The target was dihydrofolate reductase from Wigglesworthia glossinidia, an enzyme that reduces dihydrofolate to tetrahydrofolate. Its site combined hydrophobic and polar residues from short helices, nearby loops and a strand.

Target sequence: MNISIIWAQAKHGVIGYNNSIPWYLPQDLIWFQKNTIYKPVIMGRKTFESIGKPLRNRINIILSKNKKINKNFDKCQFTDDPKKALNFVRTHKEIMIIGGKKIYEIFLPQASTLYITDINALIFGNVFFPHYDKKKWNLVFEKYFLQDYLNLYDVCFKIFKRKNEV

The starting design, a helical minibinder of 80 residues: MAKKKESKKILKKLKKALREFLKKYKAGKVTEEDAREIVRLFQEVREKVDPKDAFKFFLQLGPKEIEALLIVLERLKELE

A model of the two together, with the target as the first chain:
Amino acid sequence: MNISIIWAQAKHGVIGYNNSIPWYLPQDLIWFQKNTIYKPVIMGRKTFESIGKPLRNRINIILSKNKKINKNFDKCQFTDDPKKALNFVRTHKEIMIIGGKKIYEIFLPQASTLYITDINALIFGNVFFPHYDKKKWNLVFEKYFLQDYLNLYDVCFKIFKRKNEV
Amino acid sequence: MAKKKESKKILKKLKKALREFLKKYKAGKVTEEDAREIVRLFQEVREKVDPKDAFKFFLQLGPKEIEALLIVLERLKELE
Repeated sequence: MNISIIWAQAKHGVIGYNNSIPWYLPQDLIWFQKNTIYKPVIMGRKTFESIGKPLRNRINIILSKNKKINKNFDKCQFTDDPKKALNFVRTHKEIMIIGGKKIYEIFLPQASTLYITDINALIFGNVFFPHYDKKKWNLVFEKYFLQDYLNLYDVCFKIFKRKNEV
Repeated sequence: MAKKKESKKILKKLKKALREFLKKYKAGKVTEEDAREIVRLFQEVREKVDPKDAFKFFLQLGPKEIEALLIVLERLKELE
């Protein structure tokens, strides 16, 4: 079972402003959908509230200690325990961690793959991706897209794999 | 309220246009004008729809709408 983290960031590691994403990039949304569809996704409560309802065509796992938000959504599971979250989907080949910051922090030590969108723009935000040792990761995919009629900024999509240690 | 209702109308129009674009593409009948109409609708979303509502809408698109988006973006590159 591979644990993968997917995120988009502006310059300086900005991933959000309060509880929202401060950019609109259809190409990044397509990248996100292509890499998460038909895979289990794990997210925090604030991320779930931001998207409004479960993502279609994916098993949704929401990490939250607040029992009041445990509503019955089809293909949606709530838990306060990261180990239980992984156990729900243990038969899947790849599990996608989609945020927010606290959820990234919980799963980053166990992750083997990073899907990164680097947005070539200076955009104000107050939520940043957690620090990690970039030397432990090998770049295995990189693709550049220039801005166009639909996308206001250049973006670079990258995939990293964790290096084998010792 | 009026902005929220207009936002839903714009987003619904875009979703319909994406599905119709894909049907035309599969029938070999899609045109450059069809792709430019999708671009115009995206620009209308950017100008008139709250970014949070647009984000939620795009995250909920299905495989057909995503396929149409990919085709539109590819054809726009050919126009450059």

The binder's second helix lay against the target's Y24, P26, Y149 and L150, its third ran past L29, S50 and I51, and its fourth covered I30 and Q33. Every structure and binding effect here was computed, and none was measured. Each mutant was made from the working design, the best one up to that point.

For the V39I variant, the predicted strength of binding held about steady. Valine in the binder's second helix had touched the target's Y149 and L150, while the larger isoleucine met only Y149. The binder's R46 gained a hydrogen bond to the Y149 backbone, perhaps offsetting that loss. Valine stayed.

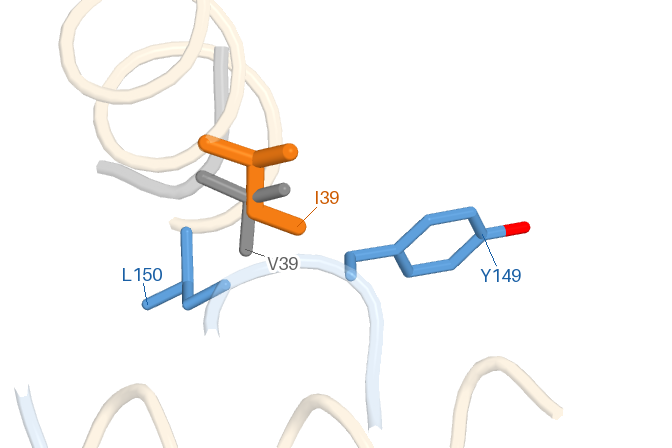
V39I beside the target's Y149 and L150, with the old side chain gray, the new one orange and target residues blue. In every panel, a dashed line is a polar contact in that particular model; some don't hold up in repeat predictions, and the text doesn't count them.

The I66M/K77R mutant was predicted to bind far more avidly than the starting design. Both mutations sat in the fourth helix. Isoleucine had reached only the target's Q33, whereas flexible methionine also lay against hydrophobic L29 and I30. Lysine had just grazed the target's F145; arginine rested on that ring, hydrogen-bonded to Q27 and formed a salt bridge with D148. The binder's L73 and E80 also picked up the target's Q27 and Y149, respectively. Either mutation could have driven the gain, and both entered the working design.

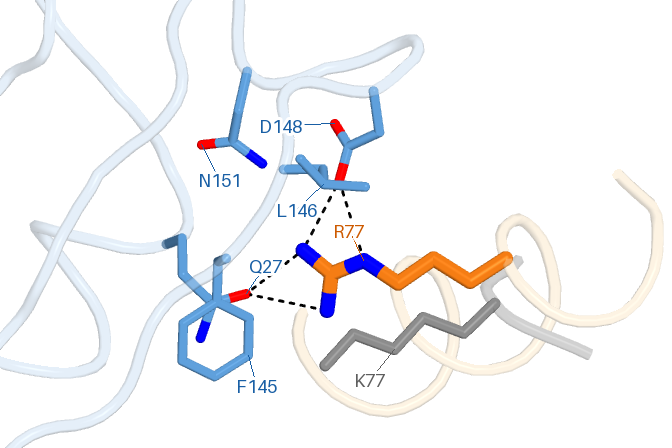
K77R with the target's Q27, F145, D148 and N151.

The computed outcome of F42H/Q60E was a large loss of binding. Histidine in the second helix kept phenylalanine's contacts with the target's P26 and L150 and added hydrogen bonds to Y24 and the L150 backbone. Glutamate in the third helix traded a hydrogen bond to the target's K53 backbone for a salt bridge with K53. The new polar pairings may not have repaid the cost of shedding water, and the binder's L59 also lost the target's L29. Neither mutation was kept.

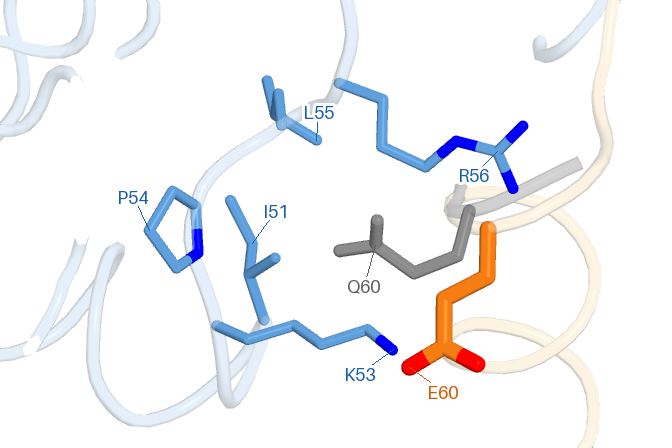
Q60E with the target's K53, P54 and R56.

Next came F58W/E80W, whose modelled binding was weaker than the working design's. Tryptophan 58 added a hydrogen bond to the target's Y24, but the binder's F55 and L59 both lost the target's L29, suggesting that the bigger ring crowded the third helix. At the binder's tip, tryptophan 80 still touched the target's Y149 but lacked glutamate's hydrogen bond to it. The pair was dropped.

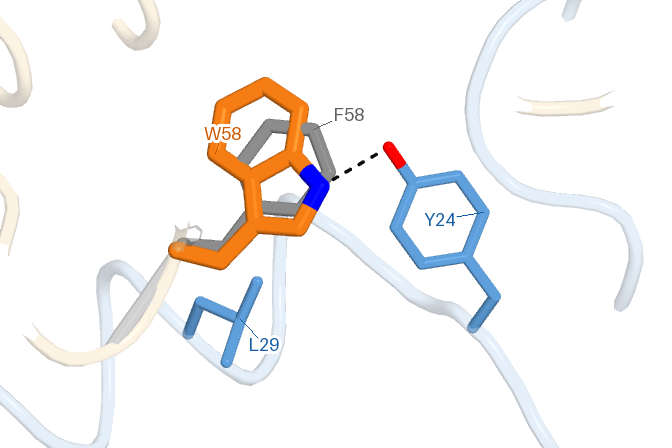
F58W beside the target's Y24 and L29.

When R46L/A54Y went into the binder, predicted affinity fell sharply. Arginine in the second helix had hydrogen-bonded to the target's L150 backbone and leaned on L152, while alanine in the third had no consistent contact. The mutant could not be placed reliably on the target, so its contacts were unknown. Leucine's side chain cannot make that hydrogen bond, and tyrosine may have needed too much room. Both were discarded.

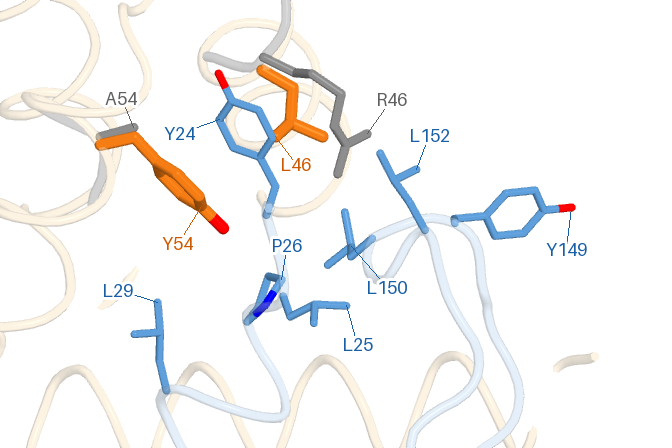
R46L/A54Y with the target's Y24, P26, L150 and L152.

For the F42L variant, the expected strength of binding shrank. Phenylalanine had spanned the target's P26 and L150, but leucine reached only L150. The binder's R46 shifted its hydrogen bond from the target's L150 backbone to that of Y149, and the binder's L76 lost Y149. This lone mutation suggested that the broad aromatic ring filled the space better, and F42 remained.

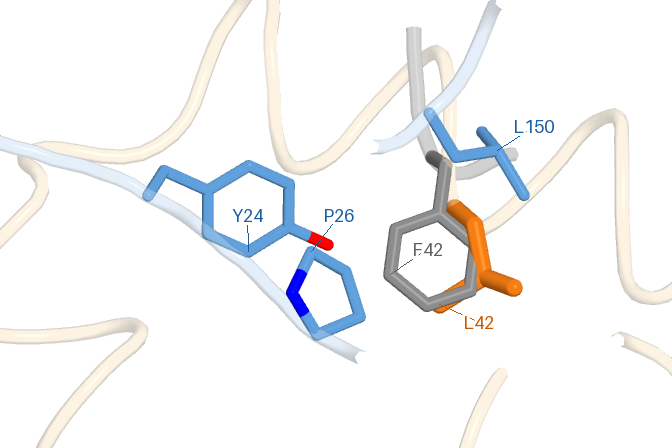
F42L among the target's Y24, P26 and L150.

The V72I mutant was expected to bind less avidly than the working design. Valine in the fourth helix had only brushed the target's L150, and isoleucine found no lasting contact. The binder's E80 also slipped off the target's Y149. The extra carbon may have nudged the helix, though such small changes explained little. Valine was retained.

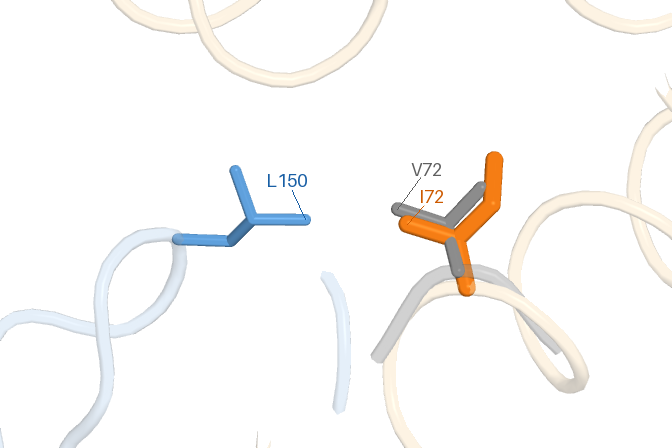
V72I near the target's L150.

The predicted outcome of L69I/E80A was a loss of binding. Leucine in the fourth helix had bridged the target's P26 and I30, while isoleucine held only I30, and the binder's L73 lost the target's Q27. Alanine 80 gave up both the hydrogen bond and the side-chain contact with the target's Y149. Either change could have been responsible, and neither went forward.

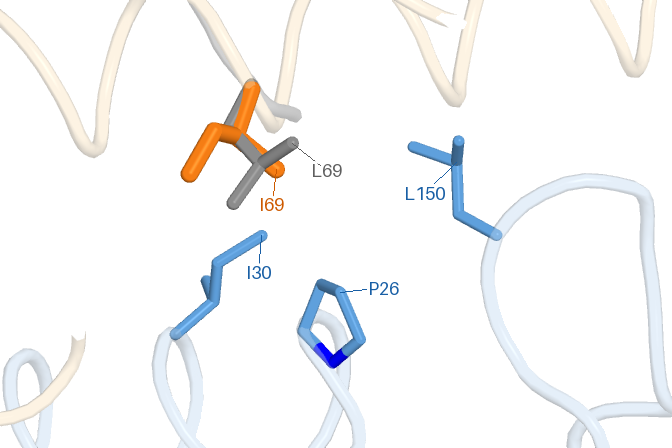
L69I with the target's P26, I30 and L150.

Then came K56E/V72I, with computed binding far weaker than the working design's. The long lysine in the third helix had lain along the target's S50 and I51, whereas glutamate scarcely reached S50 and brought a negative charge near the target's E49. Isoleucine 72 again made no lasting contact. Since V72I alone had cost less, K56E probably added to the damage. The pair was set aside.

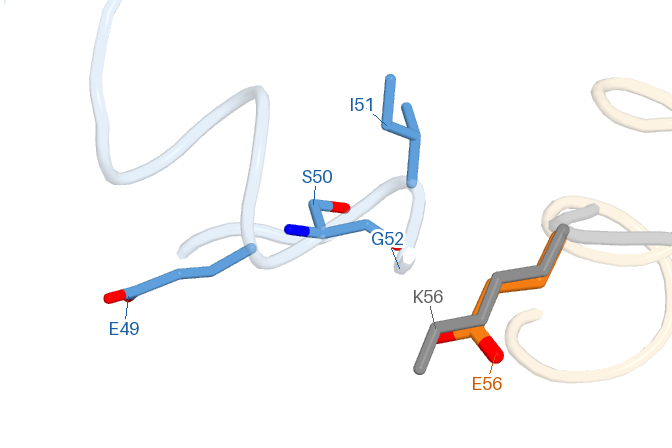
K56E beside the target's E49, S50 and I51.

With V39A/E80Q in the binder, predicted affinity rose. Alanine touched the target's Y149 but not L150, and glutamine gave up glutamate's hydrogen bond to Y149, only skimming it and D148. These thinner contacts did not explain the gain. Removing a negative charge near the target's D148 may have helped, but neither mutation was tested alone. Both joined the working design.

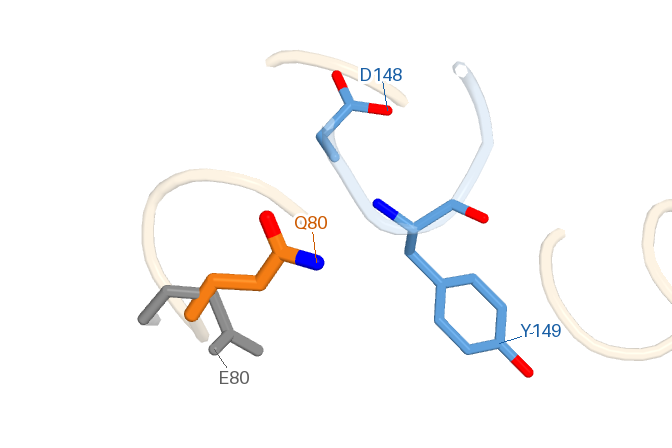
E80Q near the target's D148 and Y149.

For the K3P variant, the modelled strength of binding grew. Neither lysine nor proline, in the loop at the binder's N-terminus, had a consistent contact with the target. Proline might have stiffened the lead-in to the first helix, but the interface offered no explanation. K3P was carried forward.

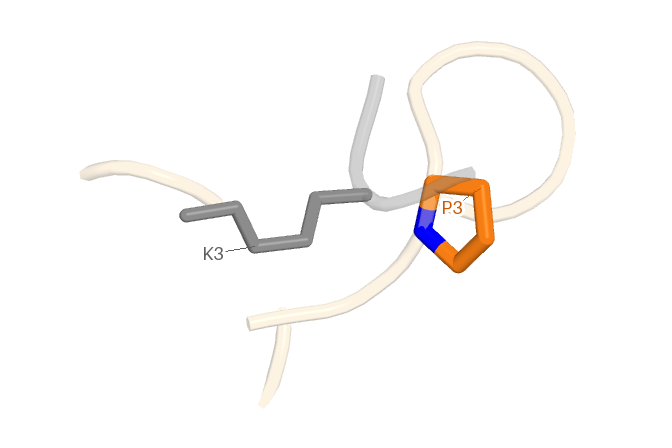
K3P, with no target residue close enough to be drawn.

The L76V mutant was predicted to bind far less avidly than the working design. Leucine in the fourth helix had nestled against the target's Y149 and L150, while the shorter valine only grazed Y149. The binder's R46 lost its hydrogen bond to the L150 backbone, and its P63 lost the target's I37. Valine is also a poorer helix former, so both reach and helix shape may have suffered. Leucine stayed.

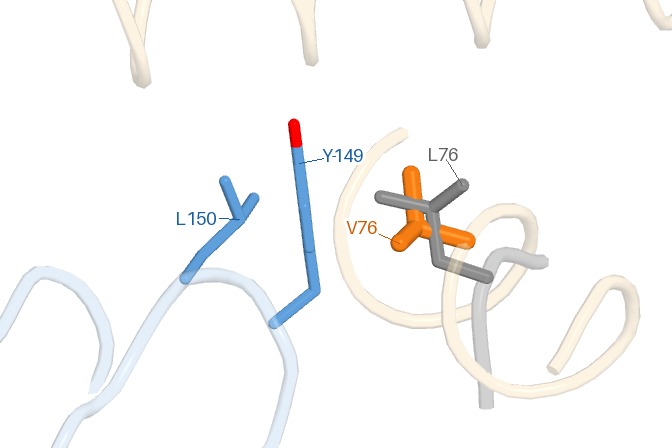
L76V beside the target's Y149 and L150.

The expected outcome of F42L/P63D was a large drop in binding. Leucine 42 again missed the target's P26, although its backbone hydrogen-bonded to Y24. Early in the fourth helix, aspartate exchanged proline's nonpolar contact with the target's I37 for a hydrogen bond to Y38. The binder's R46, L61 and M66 also lost links to the target's L150, Q33 and L29, respectively. The new hydrogen bonds apparently did not compensate, and the mutant was dropped.

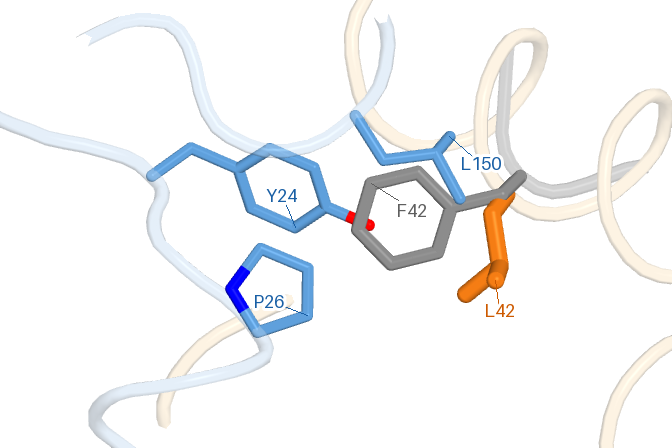
F42L with the target's Y24, P26 and L150.

The V30A/F42L variant followed, and its predicted binding was far weaker than the working design's. The binder's loop position 30 had no regular target contact with either side chain. Leucine 42 held the target's L150 but let go of Y24 and P26, and the binder's L69 lost P26 too. That fitted the earlier F42L results, though V30A might also have loosened the fold. Neither was adopted.

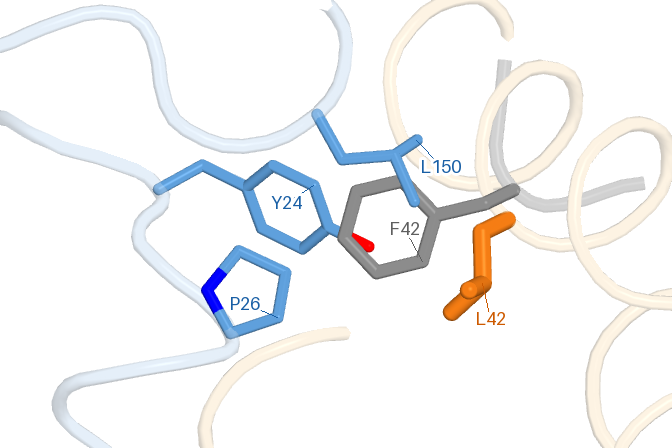
F42L against the target's Y24, P26 and L150.

When L69I went into the binder alone, computed affinity fell steeply. As before, isoleucine kept the target's I30 but lost P26, and the binder's L73 came away from the target's Q27. The two side chains are isomers, so shape was the likely cause: isoleucine branches closer to the backbone and apparently could not span the same patch. L69 remained.

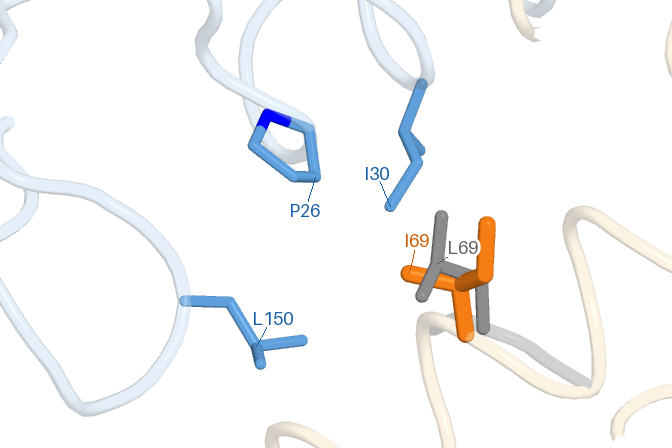
L69I beside the target's P26, I30 and L150.

For the L14Y/P63D variant, the predicted strength of binding declined. Tyrosine in the first helix just reached the target's L150, where leucine had made no regular contact. Aspartate 63 gave up the target's I37 for glancing contacts with Q33, Y38 and N57. As in the other P63D mutant, the binder's L61 lost its backbone hydrogen bond to Q33, hinting that proline helped shape this turn. Both mutations were left behind.

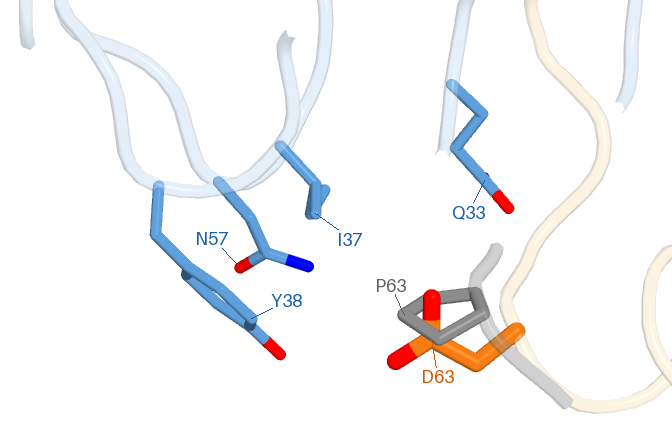
P63D among the target's Q33, I37, Y38 and N57.

The K15A/L76V mutant was expected to bind far less avidly than the working design. Alanine removed a positive charge in the first helix that had sat near the target's like-charged R56, which in principle should have helped. Valine 76 kept the target's Y149 and L150 this time, but the binder's P63 again lost the target's I37. L76V was the likelier culprit, given its result alone, perhaps through a shift of the fourth helix. The pair was not kept.

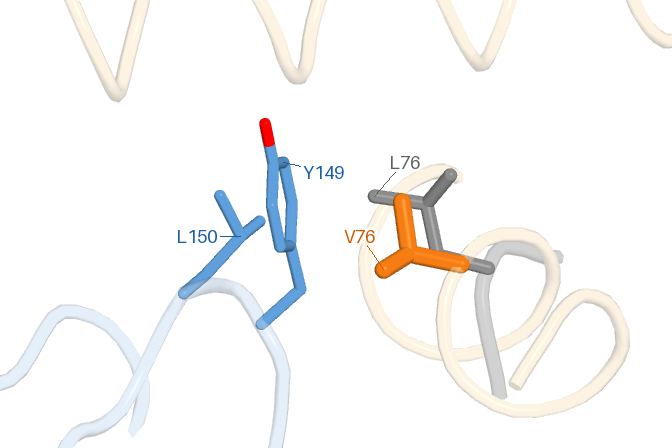
L76V with the target's Y149 and L150.

The modelled outcome of G62S/L69F was a large loss of binding. Serine, in the loop before the fourth helix, skimmed the target's Q33 and R56 just as glycine had. Phenylalanine preserved leucine's contacts with the target's P26 and I30, but the binder's M66 lost the target's L29. The ring may have been too bulky, or the turn may have needed glycine's flexibility. Neither mutation was taken up.

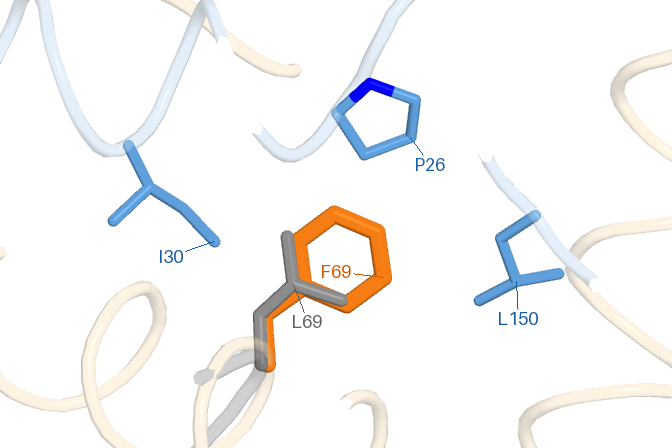
L69F with the target's P26, I30 and L150.

The best design overall carried K3P/V39A/I66M/K77R/E80Q. It was predicted to bind far better than the starting design, with a confidently modelled interface.

Final sequence: MAPKKESKKILKKLKKALREFLKKYKAGKVTEEDAREIARLFQEVREKVDPKDAFKFFLQLGPKEMEALLIVLERLRELQ

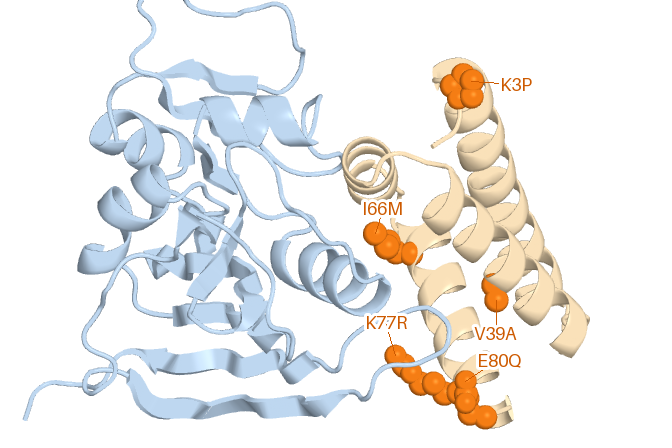
The final complex, with the target pale blue, the binder pale orange and the side chains that differ from the start as orange spheres.

For this target, the predictions favored closely fitted nonpolar side chains. Single mutations supported an aromatic ring at binder position 42, over the target's Y24, P26 and L150, leucine at 69 across P26 and I30, and leucine at 76 against Y149 and L150. The binder's F55, F58 and L59 covered the target's L29. Methionine 66 and arginine 77 were favored as a pair, one reaching the target's L29, I30 and Q33, the other Q27, F145 and D148. Alanine 39 and glutamine 80 were likewise favored together, and proline 3 helped for reasons that remained unclear.

Paired mutations argued more tentatively for keeping the binder's R46 near the target's L150 backbone, K56 along S50 and I51, and P63 against I37. The predictions disfavored branching near the backbone at binder positions 69 and 76 and extra bulk at 72. Mutants that put an acid at 56, 60 or 63, or a larger ring at 58, also fared poorly, even when they gained a hydrogen bond or salt bridge.